Mutating a helical minibinder against a phycobilisome protein

The target, a phycobilisome protein from Leptolyngbyaceae: MTPVIESLFDEADSRYLKPPALKEVTTYVASLTERVSAYRLMRDRELKIMQTVADHLTASLPDESISRIEQTLKMAILILRHSSMAMLMEDANYLEERFLPYLRETREIHATESVDTLLYPALRNQLNQLFNDRQLALLTPYLDQAQRVLISNVVDVDESLLTMSGMF

The starting design, a 76-residue minibinder: KDDPREIIRRIFGFDDDSDKDKKFLEEIEKVLEELHKELQKLEKSDDPEESRILLKEIKKLLKKFKRLLEALPEDR

In silico complex, binder last:
């Protein structure tokens, strides 16, 4: 529930809602219905989305480390889940507080930048095929938050530290 | 050897279809159905006192919707 909608109810405690404000509440509730439908579809199709993305990544990067591809696919699942929840809550701060710091840290540790550049277009292609335009419009702002992290330059992290950690 | 479907199965395991997601969706969709019913009543109401009561109920349902959403991320 957005601050604008909450303020409409606070004002209504002392008076009747005006027709434009009633329409805003009605439109908001209709948007919640579409958000829940998009969330349900995402959860129902997550496995197929990820199988298709995995097929694409392994075919496109035949020489890439399986471990790095797997790490990127784990991240992709978390991107889908957190973006869907943020969309459902209408809360971009949810992503920034709960997930994006973790995504930034994990990319530095596992050095997945080269796989990440292929990941996001593959994810978006699947979502464009599965979701209608209204649902895509609801999801896109949150997916774009995650995309900006995926395409950002990772400062050269000491890969010898990551290599030593994997060599146990 | 390089079977991408096997990578995905390893990540997801067996328990991708959680009963928690089904119960969550059932509860959320039930709240949405009730919200639509109350909004239809509000749109048809000509009585200011009835409208005030309906607005209170709609606000309660929206708060319930928010609480259901907030309960789900505790596992993450």
């Amino acid at each position: 529930m957005t601050p604008v909608i909450e303020s409409l109810f606070d004002e209504a405690d002392s008076r009747y809602l005006k027709p434009p404000a009633l329409k805003e509440v009605t439109t908001y509730v209709a948007s919640l219905t579409e958000r829940v439908s998009a969330y349900r579809l995402m959860r129902d199709r997550e496995l197929k989305i990820m199988q298709t993305v995995a097929d694409h990544l392994t075919a496109s990067l035949p020489d890439e480390s399986i471990s790095r591809i797997e790490q990127t696919l784990k991240m992709a699942i978390l991107i889908l889940r957190h973006s869907s929840m943020a969309m459902l809550m209408e809360d971009a701060n949810y992503l920034e507080e709960r997930f994006l710091p973790y995504l930034r840290e994990t990319r530095e540790i596992h050095a997945t930048e080269s796989v990440d550049t292929l990941l996001y277009p593959a994810l978006r292609n699947q979502l464009n095929q599965l979701f209608n335009d209204r649902q895509l419009a609801l999801l896109t702002p949150y997916l774009d938050q995650a995309q900006r992290v995926l395409i950002s330059n990772v400062v050269d992290v000491d890969e010898s530290l990551l290599t030593m950690s994997g060599m146990f | 050897k390089d079977d991408p479907r096997e990578i995905i199965r390893r990540i997801f395991g067996f328990d991708d279809d959680s009963d928690k997601d089904k119960k969550f969706l059932e509860e959320i969709e039930k709240v949405l159905e009730e919200l639509h019913k109350e909004l239809q009543k509000l749109e048809k109401s000509d009585d200011p006192e009835e409208s005030r009561i309906l607005l209170k109920e709609i606000k309660k349902l929206l708060k319930k919707f928010k609480r259901l959403l907030e309960a789900l991320p505790e596992d993450r």

The site is mostly helical, and all three binder helices reach it. Helix 1 lies against target L47, M50, A54, I66 and I77. Helix 2 follows the target from L22 through V29 and V36 to R40 and R43. Helix 3 runs from target Y16 and F9 to M85, L88, M89 and Y94.

All structures and binding outcomes here are computed, and none has been measured. Mutations always name binder residues. Each candidate is built on the current lead and compared with it, beginning with the starting design.

The first candidate combines R10->E and F12->M in helix 1 with L72->I in helix 3. R10 forms a salt bridge with target E70, F12 rests against target E46, L47, M50 and I77, and L72 touches target M85. Predicted affinity is about the same, so the lead stays. E10 has no lasting contact, M12 keeps only target E46 and L47, and I72 still meets target M85. Neither the salt bridge nor the aromatic ring appears essential.

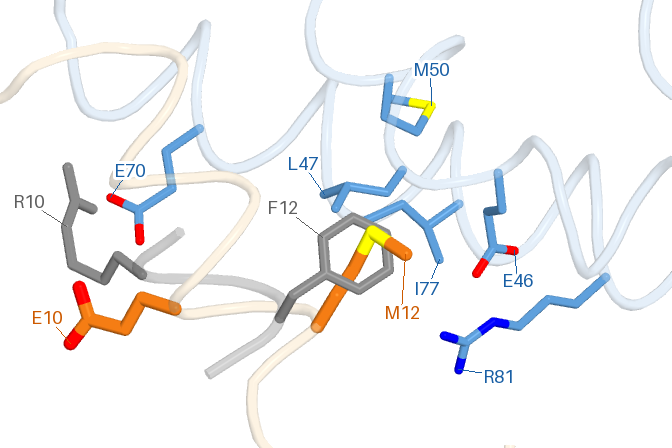
F12->M and R10->E, with old side chains gray, new ones orange, and target residues including E46, L47, M50, E70 and I77 blue. In every panel, a dashed line is a polar contact in that particular model; only those that persist from model to model count as bonds in the text.

Next come I28->L and L32->F in helix 2, with E70->I in helix 3. Binder I28 touches target V36, binder L32 sits against target L32, T33 and V36, and binder E70 grazes target M89. Predicted affinity decreases sharply. F32 contacts target L32, V36 and L88, L28 leaves target V36 and only brushes target L88, and I70 finds no stable partner. Binder F24, L25 and L35 also lose contacts. The altered shapes may disturb the seating of helix 2, though no single mutation can be blamed.

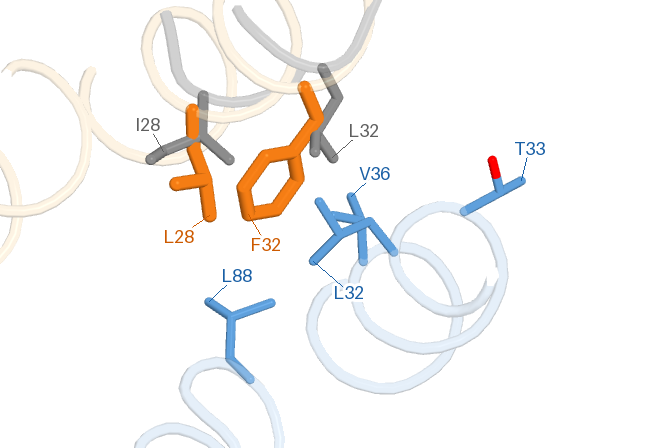
L32->F and I28->L beside target L32, T33, V36 and L88.

I8->A shortens a helix 1 side chain that touches target M50, Q51 and A54. Predicted binding is essentially unchanged. A8 still reaches target M50 and Q51, which suggests that the extra bulk of isoleucine contributes little.

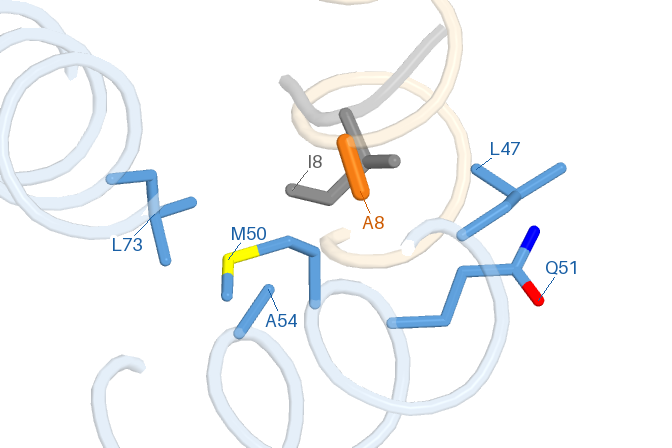
I8->A with target L47, M50, Q51, A54 and L73.

H36->L replaces a helix 2 histidine that leans on target V29 and hydrogen bonds to target T33. The mutation is predicted to weaken binding. Leucine keeps the contact with target V29 but cannot form the hydrogen bond, and binder F24, L32 and F65 lose contacts too. The polar link probably helps hold the helix in register along this largely nonpolar stretch.

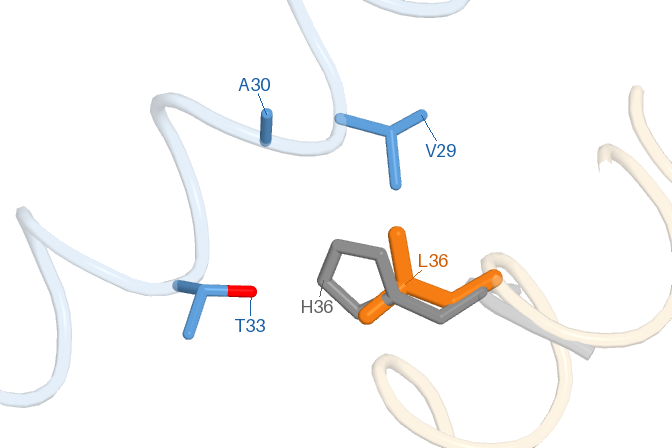
H36->L near target V29, A30 and T33.

Another candidate changes every helix, with R10->K, L25->R and L69->F. R10 pairs with target E70, L25 lies on target Y39 and R40, and L69 nestles against target L88 and M89. The combination is computed to be strongly unfavorable, and the binder shifts on the target. K10 preserves the salt bridge, R25 ends up near the similarly positive target R81, and F69 moves to target M85 and Y94. Charge repulsion and an oversized ring are both plausible causes, and this candidate cannot separate them.

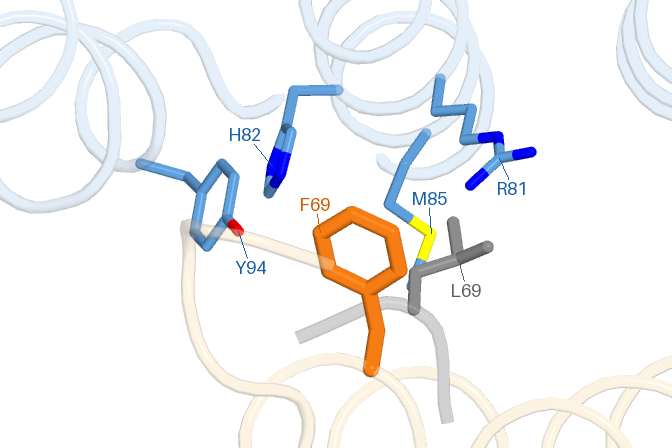
L69->F with target R81, H82, M85 and Y94, the old binder overlaid on the new pose.

L35->M alters a helix 2 contact with target V29. Predicted affinity holds about level. Methionine touches the same valine, so a flexible hydrophobic residue of similar size seems an adequate substitute.

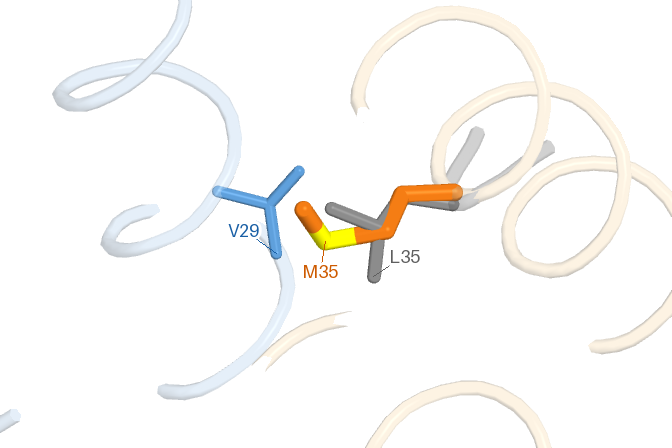
L35->M next to target V29.

K1->L, F12->N and K59->N are tested together. K1, at the binder's N terminus, has no consistent partner. F12 covers target E46, L47, M50 and I77, while K59 in helix 3 touches target F9 and forms a salt bridge with target D10. There is little change in predicted affinity. L1 skims target I66, N12 makes no sustained contact, and N59 retains only target F9. The phenylalanine again looks dispensable, although new contacts from binder D21 to target Y39 and R43 may offset some loss.

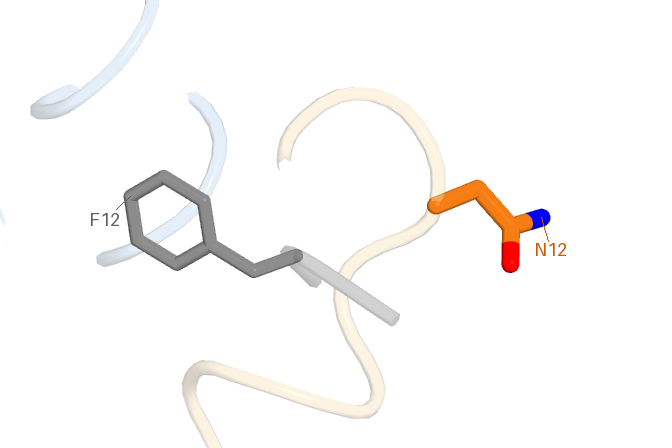
F12->N, with the old binder overlaid on the new pose and no target residue near enough to draw.

L39->Y puts an aromatic ring where a helix 2 leucine meets target V29. Predicted affinity is lower. The tyrosine spreads over target T26, V29 and A30, but binder H36 loses its contact with target V29. The ring may gain its wider footprint at the expense of neighboring packing.

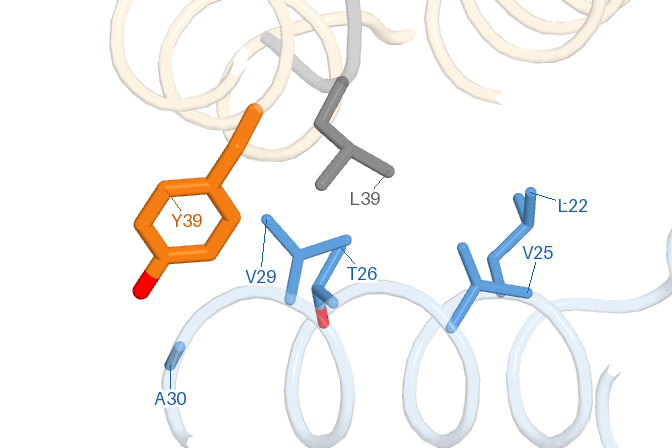
L39->Y among target L22, V25, T26, V29 and A30.

F65->W enlarges a helix 3 ring that rests on target L32 and V36. The change is computed to be roughly neutral. Tryptophan keeps both partners and adds target L88, while binder L62 loses target Y28. There appears to be room for the larger ring, but no net benefit.

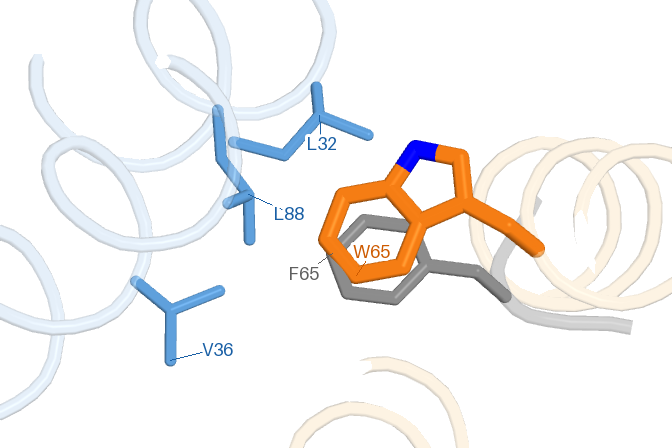
F65->W against target L32, V36 and L88.

P4->I, R5->E and I8->V all fall in helix 1. P4 touches target A54, D55 and T58, R5 touches target Q51 and pairs with target D55, and I8 meets target M50, Q51 and A54. Predicted affinity stays close to that of the current lead. I4 retains target A54 and T58, V8 retains target M50 and Q51, and E5 gives up the salt bridge for a glancing contact with target Q51. This part of the interface seems insensitive to side-chain detail.

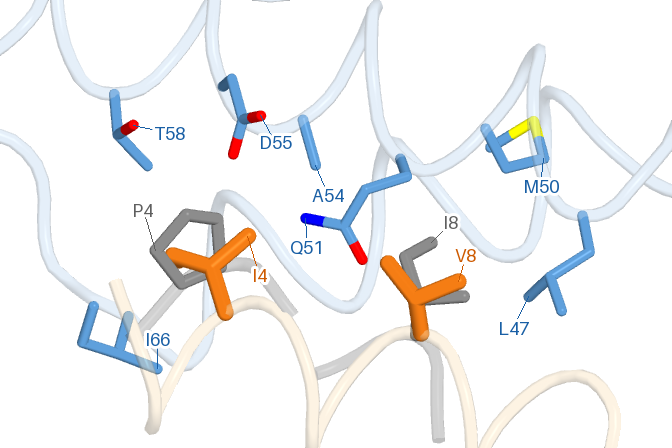
I8->V and P4->I with target residues including M50, Q51, A54, D55 and T58.

L39->F returns to the helix 2 leucine that sits on target V29. Predicted affinity decreases. Phenylalanine reaches target V25, T26 and V29, but binder L32, L42 and F65 lose their respective contacts with target T33, L22 and V36. Since tyrosine is also unfavorable, ring bulk is a likelier cause than the tyrosine hydroxyl.

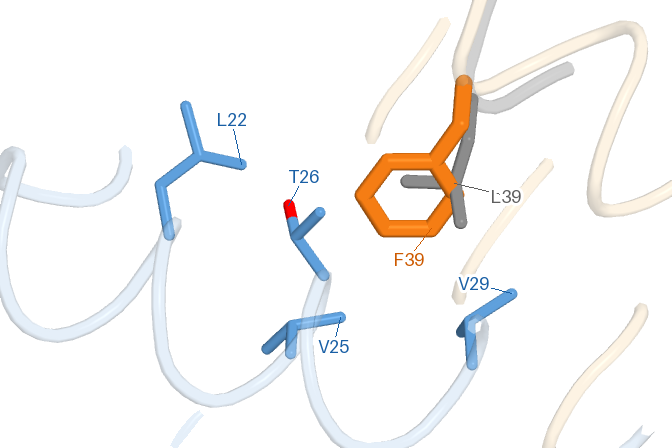
L39->F beside target L22, V25, T26 and V29.

P73->N replaces a proline at the end of helix 3 that touches target M85 and Y94. The mutation is predicted to strengthen binding, and this candidate becomes the current lead. N73 keeps both contacts, reaches target M89 and hydrogen bonds to target Y94. An amide suits a tyrosine hydroxyl in a way the proline ring cannot, which probably explains the gain, though a freer backbone may also help. Elsewhere, binder L72 gains target Y39, while binder F24 loses target Y39 and L88.

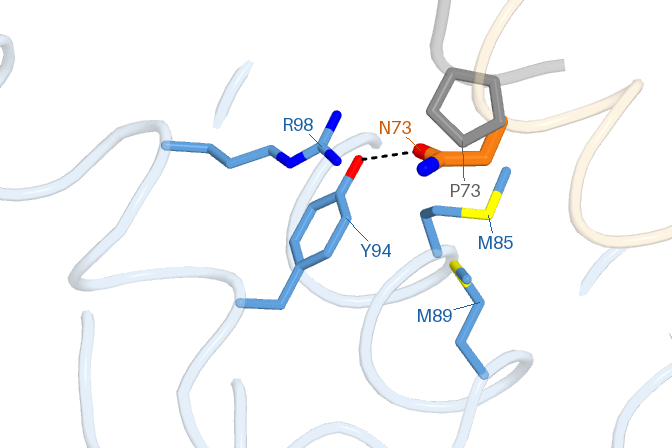
P73->N with target M85, M89, Y94 and R98.

With N73 carried forward, the next candidate adds F12->V, S18->A and L55->T. F12 lies against target E46, L47, M50 and I77, S18 in helix 2 has no regular partner, and L55 in helix 3 contacts target F9, Y16 and L17. Predicted affinity increases, and all three mutations pass into the current lead. T55 keeps the leucine's partners and adds a hydrogen bond to the backbone of target L17. V12 touches just target E46 and L47, and A18 grazes target R43. Binder D15 also gains a salt bridge with target R43. Loops often leave backbone groups free for a hydroxyl to pair with, so T55 is an attractive explanation, but its effect is not isolated.

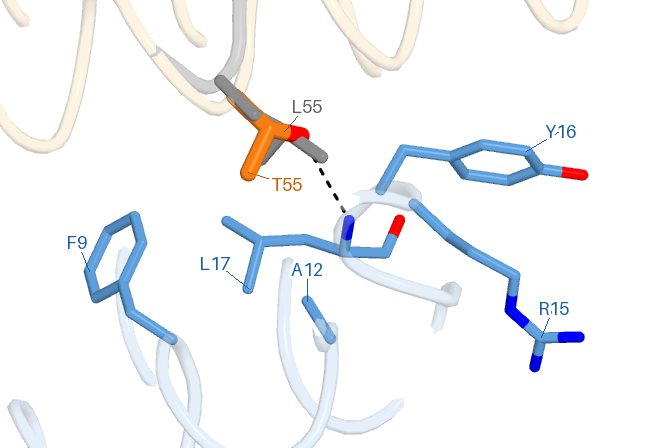
L55->T near target F9, A12, R15, Y16 and L17.

I8->L changes the branching of a residue that now touches target M50, Q51 and L73. Predicted affinity is much the same. L8 exchanges target L73 for target A54. As with alanine and valine, the position seems to accept varied aliphatic shapes.

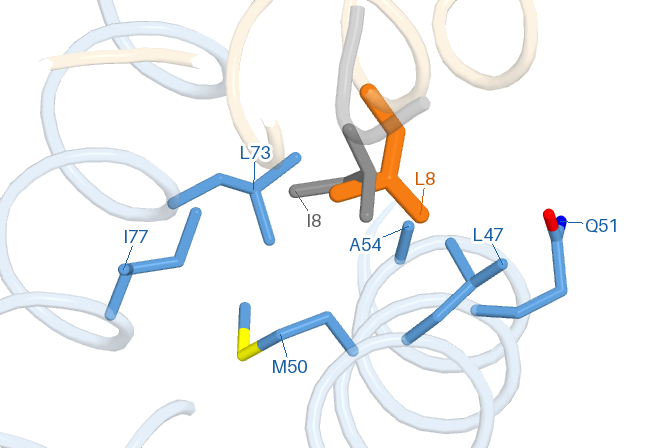
I8->L among target L47, M50, Q51, A54, L73 and I77.

I11->L, E43->I and K59->R place a mutation in each helix. In the current lead, I11 contacts target K74 and I77, E43 contacts target L22, and K59 contacts only target F9. The set is computed to be about neutral. All those contacts persist, and R59 adds salt bridges with target E6 and D10. Such surface pairs may barely repay the cost of displacing water.

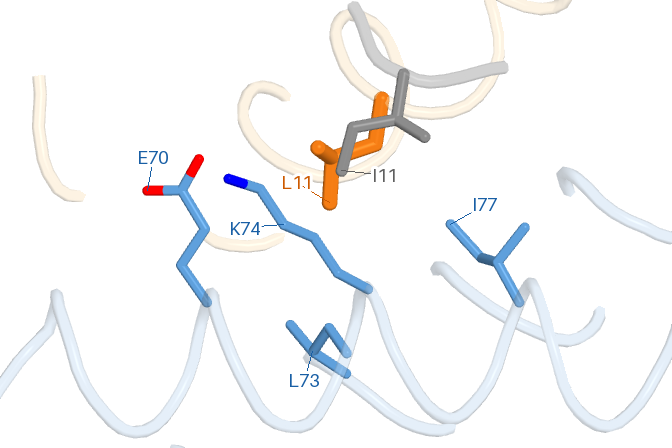
I11->L with target E70, L73, K74 and I77.

A related candidate joins I11->L and K59->R with P48->D. I11 and K59 start from the same contacts, and P48 in helix 3 lightly brushes target Y16. Predicted binding again shows no clear change. D48 hydrogen bonds to target Y16, L11 adds target L73, and R59 pairs with target E6 and D10. The contacts alone do not explain why these additions bring no gain.

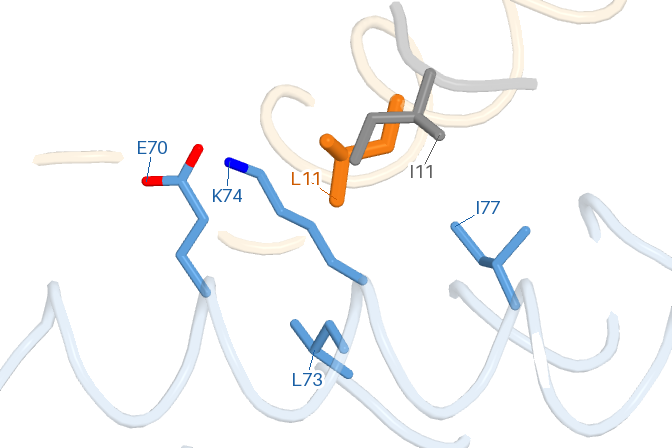
I11->L in this candidate, beside target E70, L73, K74 and I77.

E29->L removes the charge from a helix 2 residue that forms a salt bridge with target R40. Predicted affinity remains comparable. Leucine lies against target V36 and R40, so nonpolar packing may stand in for the ion pair.

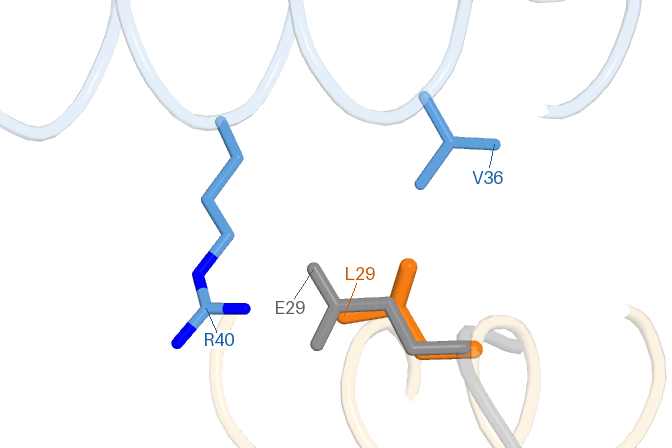
E29->L next to target V36 and R40.

R52->K exchanges basic residues in helix 3, where the arginine rests on the target loop at S14 and R15. The mutation leaves predicted affinity about where it is. Lysine touches the same residues, suggesting that the guanidinium group is not needed.

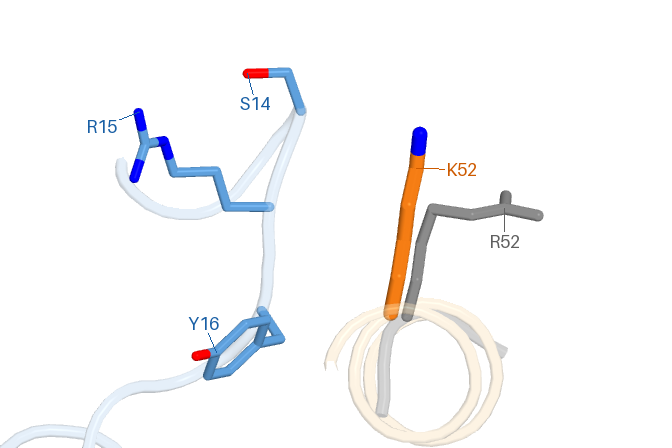
R52->K with target S14, R15 and Y16.

The best design overall carries F12->V, S18->A, L55->T and P73->N: KDDPREIIRRIVGFDDDADKDKKFLEEIEKVLEELHKELQKLEKSDDPEESRILTKEIKKLLKKFKRLLEALNEDR

Its predicted affinity is much higher than that of the starting design, and its interface is modelled with confidence.

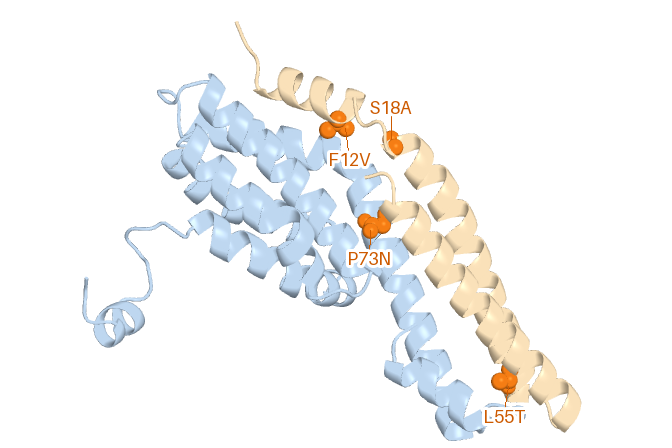
The whole final complex, with the target pale blue, the binder pale orange and the side chains that differ from the start as orange spheres.

The predictions favor a binder that fits closely along target V29, T33 and V36. On binder helix 2, that means keeping the hydrogen-bonding histidine at 36, leucine at 39, and leucine or methionine at 35. Aromatic rings at 39 and leucine at 36 are best avoided. Binder L25, I28, L32 and L69 are also worth keeping as they are: the largest predicted losses involve arginine at 25, leucine at 28 and phenylalanine at 32 or 69, although each appears only alongside other mutations.

On helix 3, the predictions favor small polar side chains that preserve packing while adding a hydrogen bond. Asparagine at 73, facing target Y94, has the most direct support. Threonine at 55, facing the backbone of target L17, is supported only together with binder V12 and A18. Between these two positions, binder 65 accepts phenylalanine or tryptophan against target L32 and V36.

Helix 1 is the most permissive region, with no apparent need for a large residue at 8 or 12. Candidates that remove or add salt bridges at binder 5, 10, 29 or 59 have about the same predicted affinity as their leads. For this target, the predictions favor snug aliphatic packing and well-placed hydrogen bonds over added bulk or charge.